Q: The target is an NAD(P)-dependent oxidoreductase from Nonomuraea.

Target sequence: MLADSRVLIVGYGSIGSALERRLEGFEVEVVRVARRARDGVHAMDELPALLPEADVVVLLVPATPDTAGMVDSSFLARMKDGAVLVNAARGGIVDTDALLAELKTGRLRAALDVTAPEPLPEGHPSGARPAC

Starting minibinder: EFEARVSTPRGREPPRLVSRAELERMIREARREVEGYQRGSAVLLSEDRALAIFFYYDPERGEDDAWIILARERPPSQ

Co-folded model of the target and the binder:
Amino acid sequence: MLADSRVLIVGYGSIGSALERRLEGFEVEVVRVARRARDGVHAMDELPALLPEADVVVLLVPATPDTAGMVDSSFLARMKDGAVLVNAARGGIVDTDALLAELKTGRLRAALDVTAPEPLPEGHPSGARPAC
Amino acid sequence: EFEARVSTPRGREPPRLVSRAELERMIREARREVEGYQRGSAVLLSEDRALAIFFYYDPERGEDDAWIILARERPPSQ
């Protein structure tokens, strides 16, 4: 559940504001990050200080050379135990090996873009499937 | 079973109890509803929780929007 949760939106634009509108009333705190700081929105260079407090991290940045690999092992290590990474972004933003290492231990969970139901229901060996 | 909460442009629904099969159907229906306009999605469906977010463009309102489904397995009663 998101109650009493802190949701960090990385890439706060039109899609990020839509997400915030739908989160209204869920008793969550929304923390907003964009390329440049502005009233109510943090700058990207503040991310390391914000990650330890986030229960859910939503990636909405575009896939560019500046965002390539930005979610690496250092980024993930700053996320608190039990946090959920929501990756709706495409291509290259997440270091797949680093993410898989965290998912394998169960420290973090991820919501990923999938087109079909989870291939294995609960109770299956964790090492056989990704966390999506 | 799961306690599910849904938020869409029509508003936020009260929590309701659903089976895993119903939850999976809700997620598939949400994806189908926005399929032609989808800008991105993320789904986590595990033994004890679900988080599904579908980002899409709403042509009637001319803006981006989201469809959110959150669910958590209810602990057994003590």
């Amino acid at each position: 559940m998101l109650a009493d949760s802190r949701v960090l939106i990385v890439g706060y634009g039109s899609i990020g504001s839509a997400l915030e509108r739908r989160l209204e009333g869920f008793e969550v705190e929304v923390v907003r990050v964009a390329r440049r700081a502005r009233d109510g929105v943090h700058a990207m260079d503040e991310l390391p200080a914000l990650l330890p407090e986030a229960d859910v991290v939503v990636l909405l940045v575009p896939a560019t050379p500046d965002t390539a690999g930005m979610v690496d092992s250092s980024f993930l290590a700053r996320m608190k135990d039990g946090a959920v990474l929501v990756n709706a972004a495409r291509g290259g933003i997440v270091d797949t090996d680093a993410l898989l290492a965290e998912l394998k231990t169960g420290r973090l969970r991820a919501a990923l873009d999938v087109t079909a139901p989870e291939p294995l229901p609960e109770g299956h060996p964790s090492g056989a499937r990704p966390a999506c | 079973e799961f306690e599910a909460r849904v938020s869409t442009p029509r508003g936020r629904e009260p929590p309701r109890l659903v089976s895993r099969a119903e939850l999976e159907r809700m997620i598939r229906e949400a994806r189908r509803e926005v399929e032609g306009y989808q800008r991105g999605s993320a789904v986590l469906l595990s033994e004890d929780r679900a988080l599904a977010i579908f980002f899409y463009y709403d042509p009637e309102r001319g803006e981006d929007d989201a469809w959110i489904i959150l669910a958590r397995e209810r602990p057994p009663s003590q």

A: All structures and binding effects here are computed, and would take experiments to confirm.

Q: Binder D65, on strand 5, forms a salt bridge with target R22, while A71 has no steady contact. Do D65L and A71L together tighten or loosen binding?

A: They loosen it, by the look of the prediction. L65 only grazes target A18, and binder L51 loses target V86. The missing salt bridge may matter, but the substitutions aren't separated. The starting design remains the template.

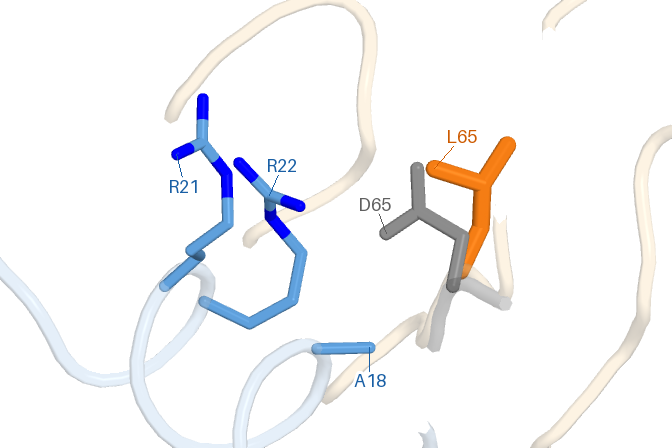
D65L near target A18, R21 and R22, with the old side chain gray, the new one orange and target residues blue. Throughout, dashed lines are the polar contacts of just the one model drawn; some don't hold up in repeat predictions, and the text doesn't count them.

Q: Binder loop residue R12 lies against target G25 and F26 and hydrogen-bonds to the backbone of E24. Would you expect R12L to loosen the hold?

A: No, the predicted hold tightens. L12 gives up the hydrogen bond but keeps G25 and F26, a patch that probably suits a compact nonpolar side chain. This variant becomes the template.

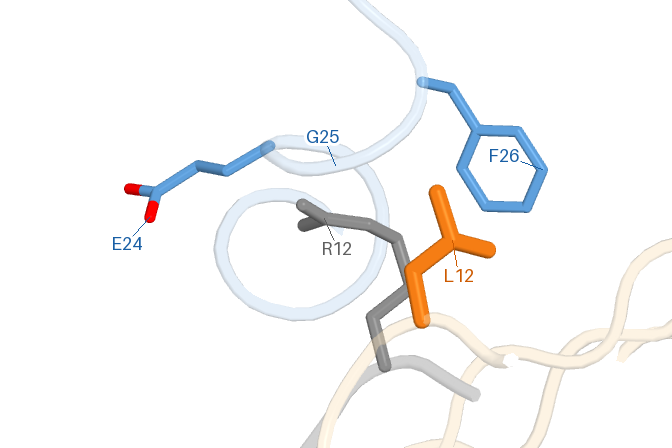
R12L beside target E24, G25 and F26.

Q: Binder S41, on strand 3, hydrogen-bonds to target D113. Is the S41K variant predicted to bind less well than the template?

A: No, comparable binding is predicted. K41 forms a salt bridge with D113 and the pose shifts, perhaps trading one polar contact for another of similar worth. The template stays.

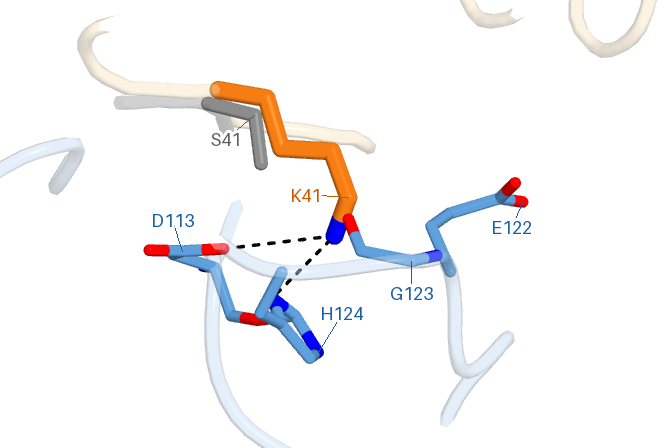
S41K with target D113, E122, G123 and H124.

Q: Binder I27, in helix 1, has no steady target contact, and A50, on strand 4, just brushes target M1. Would I27K with A50V hurt binding?

A: Yes, the pair is predicted to hurt, and is dropped. Neither new residue holds a contact, while binder R49 and L51 stop resting against target R109 and V86. The effect may be indirect, through the binder's fold.

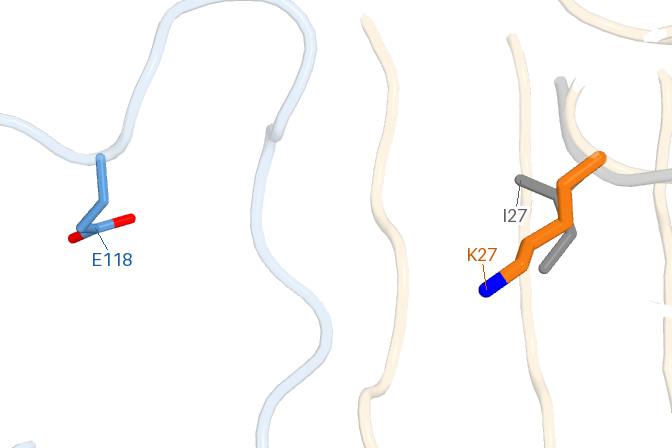
I27K with target E118.

Q: Binder L12 covers target G25 and F26, and S41 bonds to target D113. Is L12N with S41F expected to enhance or reduce affinity?

A: It is expected to reduce it greatly, so the template stands. N12 loses F26 and only skims R22 and G25, while F41 meets D113 and V114 without a hydrogen bond. Either change could be responsible.

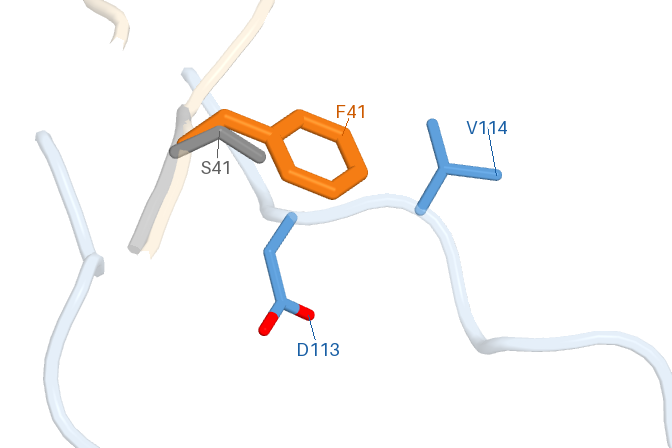
S41F against target D113 and V114.

Q: Binder D64, on strand 5, touches target S14 and I15, hydrogen-bonds to S14, and bonds through its backbone to R21. Does D64E disrupt association?

A: No, modelled association is essentially unaffected. E64 keeps everything except the S14 hydrogen bond, which therefore seems to add little. The template keeps D64.

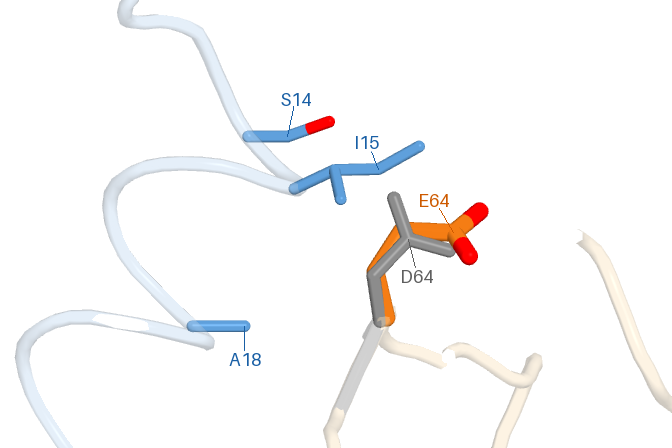
D64E near target S14, I15 and A18.

Q: Binder I68, also on strand 5, nestles against target L19, R22 and L23. With I68E, is binding tightened or loosened?

A: Greatly loosened in the prediction, and the variant is discarded. It cannot be placed reliably on the target, so its contacts are unknown. Burying a charge against two leucines would plausibly be costly.

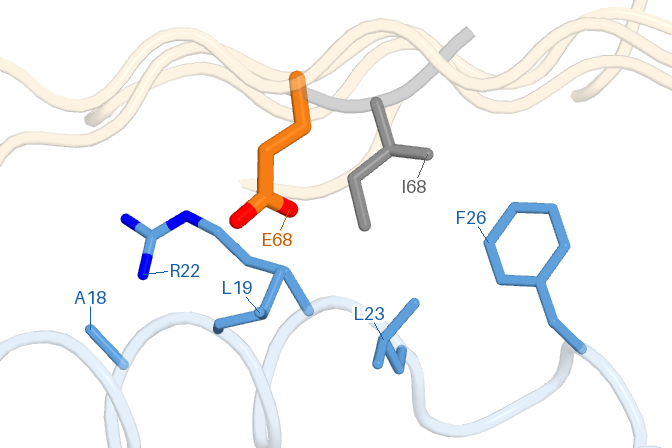
I68E with target A18, L19, R22, L23 and F26.

Q: Binder G36, in a loop, makes no lasting contact, and A66, on strand 5, touches target R22. Would you expect G36A with A66P to loosen the hold?

A: Yes, it is predicted to loosen, so neither is kept. A36 stays uninvolved and P66 adds target A18 and L19, but binder I53 loses L19 and D64 loses its backbone bond to R21. Proline may distort the strand, though G36A could also contribute.

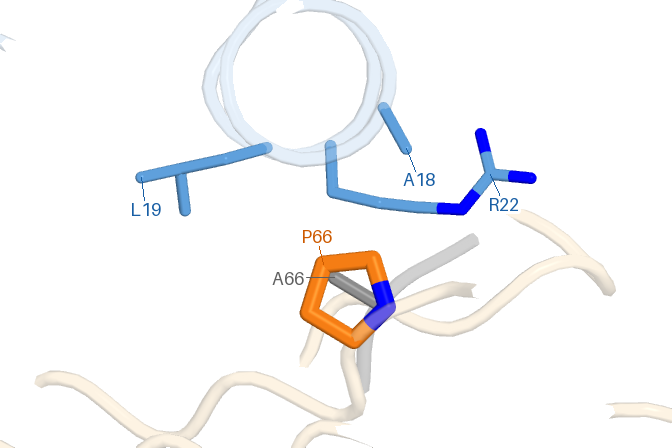
A66P beside target A18, L19 and R22.

Q: Neither binder Q38, in a loop, nor R39, on strand 3, steadily touches the target. Is the variant with Q38L and R39L predicted to bind less well than the template?

A: No, better binding is predicted, and both enter the template. L39 now meets target I15, while L38 remains free. That added nonpolar contact is a plausible reason, though the pair isn't separated.

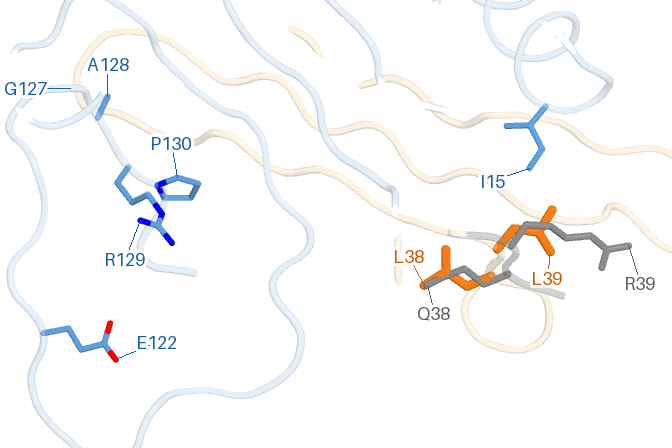
R39L and Q38L with target I15, E122, G127, A128, R129 and P130.

Q: Binder D64 still contacts target S14, I15 and R21. Would D64P hurt how the binder sticks?

A: No real effect is predicted, and the template stays. P64 lacks the S14 hydrogen bond but still touches S14 and I15 and keeps the backbone bond to R21. The acidic group seems dispensable.

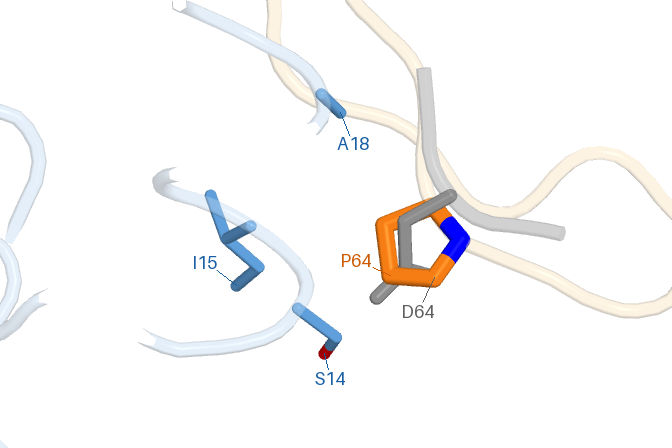
D64P near target S14, I15 and A18.

Q: Binder F55, on strand 4, sits among target I15, L19, L60 and A88, and D65 pairs with target R22. Is F55W with D65E expected to be affinity-enhancing or affinity-reducing?

A: Expected to be reducing, so both are dropped. W55 trades L19 for V58 and hydrogen-bonds to the I15 backbone, while E65 bridges both R21 and R22. These added bonds don't explain the decline. Tryptophan may fit the pocket poorly, but D65E could share responsibility.

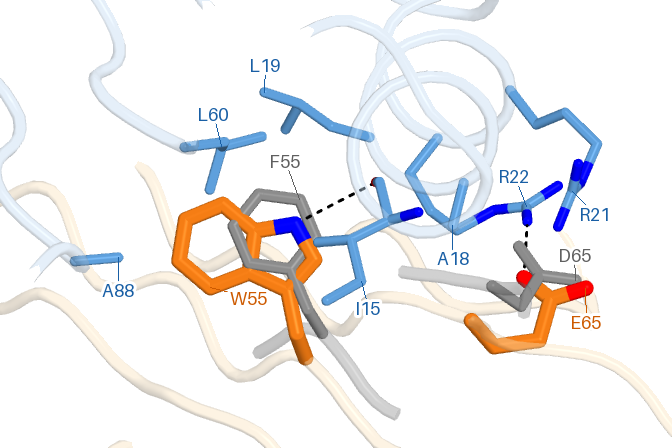
F55W and D65E with target I15, A18, L19, R21, R22, L60 and A88.

Q: Binder L12 lies over target G25 and F26. Does L12N alone disrupt association?

A: Yes, predicted association is severely disrupted, and L12 stays. N12 touches G25 but loses F26. Leucine and arginine both reach that ring, which the short polar amide apparently cannot cover. This substitution could by itself account for the earlier result with S41F.

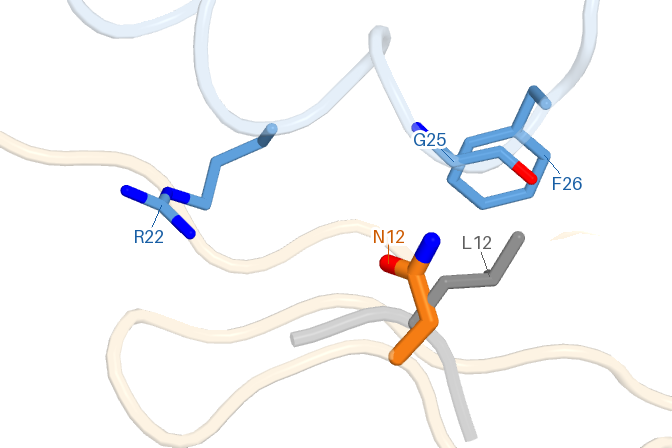
L12N near target R22, G25 and F26.

Q: Binder E1 has no steady contact, and R49, on strand 4, leans on target R109, positive charge beside positive charge. With E1Q and R49L, is binding tightened or loosened?

A: Tightened, going by the model, and this becomes the template. L49 still touches R109, while Q1 makes no contact. Relief of charge repulsion is the likely reason, although E1Q's share is unknown.

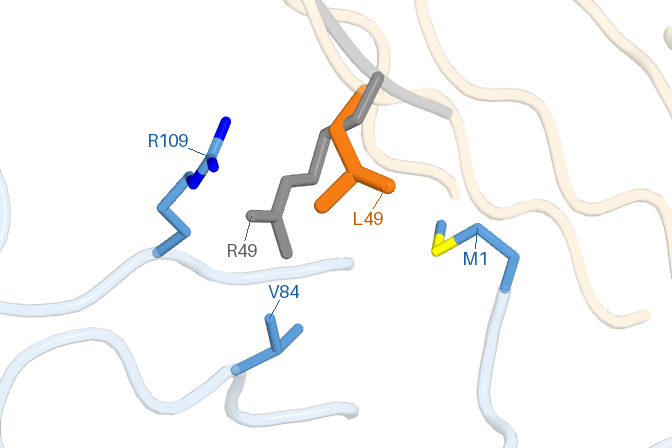
R49L with target M1, V84 and R109.

Q: Binder loop residue P9 grazes target R22, and D64 contacts target S14, I15 and R21. Would you expect P9E with D64T to loosen the hold?

A: No, the predicted hold is about the same, and the template stands. E9 also only grazes R22. T64 loses S14 but keeps I15 and the R21 backbone bond, again suggesting a tolerant position.

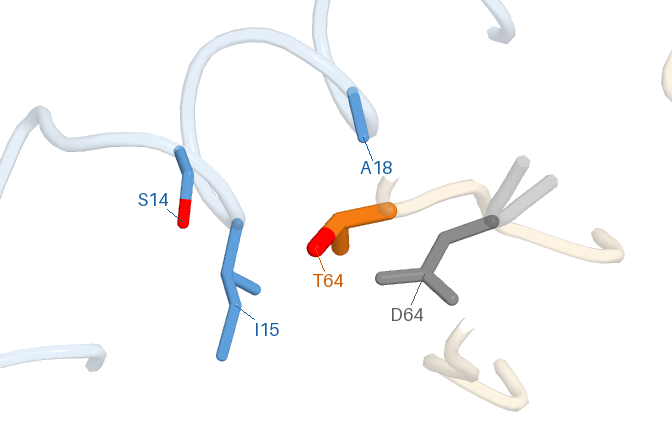
D64T near target S14, I15 and A18.

Q: The backbone of binder loop residue T8 bonds to target R22, and F55 fills the target's I15, L19, L60 and A88 pocket. Is the variant with T8Y and F55D predicted to bind less well than the template?

A: Yes, far weaker binding is predicted, and neither is kept. Y8 merely brushes R22, and D55 retains only I15. A small charged group probably suits that oily pocket badly, though the lost backbone bond may count too.

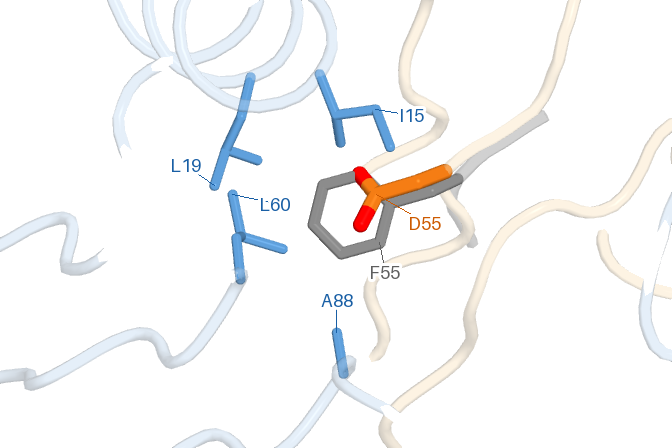
F55D with target I15, L19, L60 and A88.

Q: Binder L70, on strand 5, touches target M1, L2 and F26. Would L70F hurt binding?

A: Likely no real effect, as computed. F70 meets the same residues, so the patch seems to accept either hydrophobic shape. The template keeps leucine.

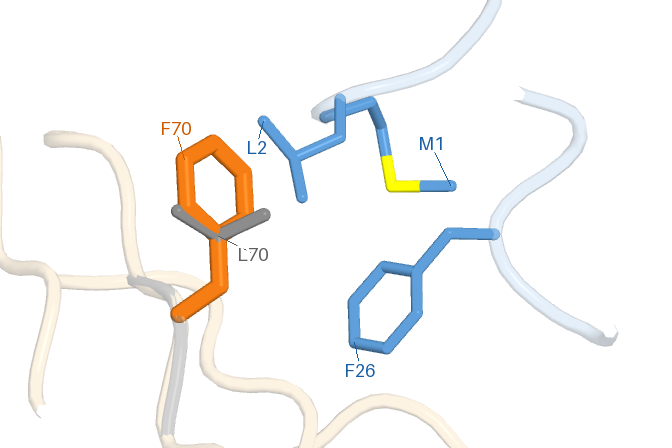
L70F with target M1, L2 and F26, the old binder laid onto the new pose.

Q: On binder strand 5, E63 forms a salt bridge with target R21, and A71 skims target M1. Is E63K with A71L expected to enhance or reduce affinity?

A: A large reduction is expected, so both are discarded. K63 puts a positive charge against R21, and L71 has no steady contact. Turning attraction into repulsion is the likely cause, but A71L appeared in another weakened variant and can't be excluded.

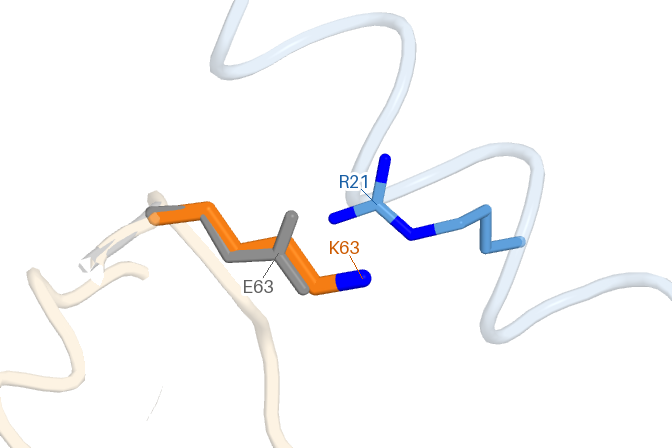
E63K beside target R21, the old binder laid onto the new pose.

Q: Binder loop residue S46 hydrogen-bonds to target R109. Does S46G disrupt association?

A: No, computed association is about the same. G46 makes no steady contact, so that bond appears to contribute little. The template is unchanged.

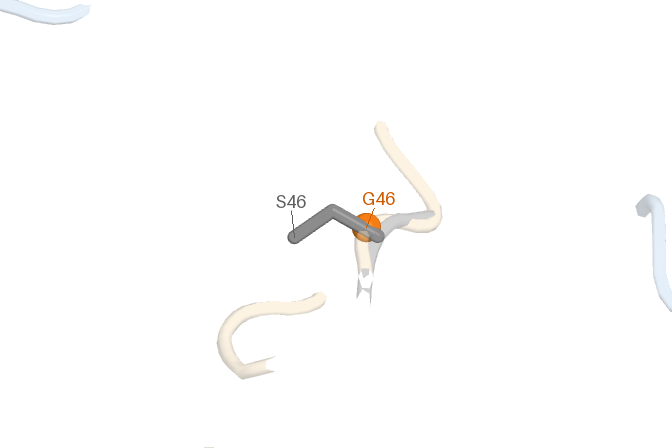
S46G, the old binder laid onto the new pose, with no target residue close enough to draw.

Q: Binder L39 touches target I15, and D65 pairs with target R22. With L39T and D65Y, is binding tightened or loosened?

A: Loosened, the prediction suggests, and neither is kept. T39 loses I15, Y65 only grazes target A18, and binder E63 loses its bridge to R21. Both the nonpolar and the charged losses could matter.

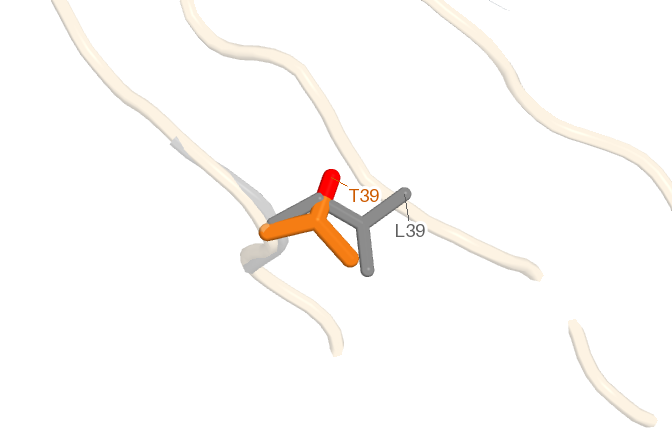
L39T, the old binder laid onto the new pose, with no target residue close enough to draw.

Q: Which design is best overall?

A: The one carrying E1Q, R12L, Q38L, R39L and R49L. It is predicted to bind far better than the start, with a confidently modelled interface.

Final sequence: QFEARVSTPRGLEPPRLVSRAELERMIREARREVEGYLLGSAVLLSEDLALAIFFYYDPERGEDDAWIILARERPPSQ

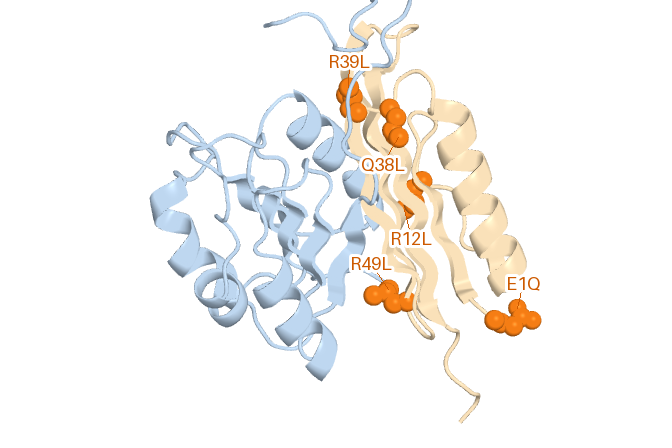
The final complex, target pale blue and binder pale orange, with side chains that differ from the start as orange spheres.

Q: What does this target want from a binder?

A: The predictions favor nonpolar side chains over its hydrophobic surface: binder I68 against target L19 and L23, F55 in the I15, L19, L60 and A88 pocket, and L12 over G25 and F26. Position 70 takes leucine or phenylalanine, and leucine at 39 probably helps by covering target I15. Binder V43 pairs backbone to backbone with target L112, though no variant probes this.

Around the target's arginines, the predictions favor acidic or neutral partners: binder E63 facing R21, D65 facing R22, and D48 with L49 beside R109. The evidence at 49, 63 and 65 comes only from paired substitutions. Position 64 is permissive, 41 accepts lysine, and 46 accepts glycine.

They disfavor charge at 68 and asparagine at 12 and, less certainly, aspartate or tryptophan at 55, proline at 66, and positive charges facing target R21 or R109.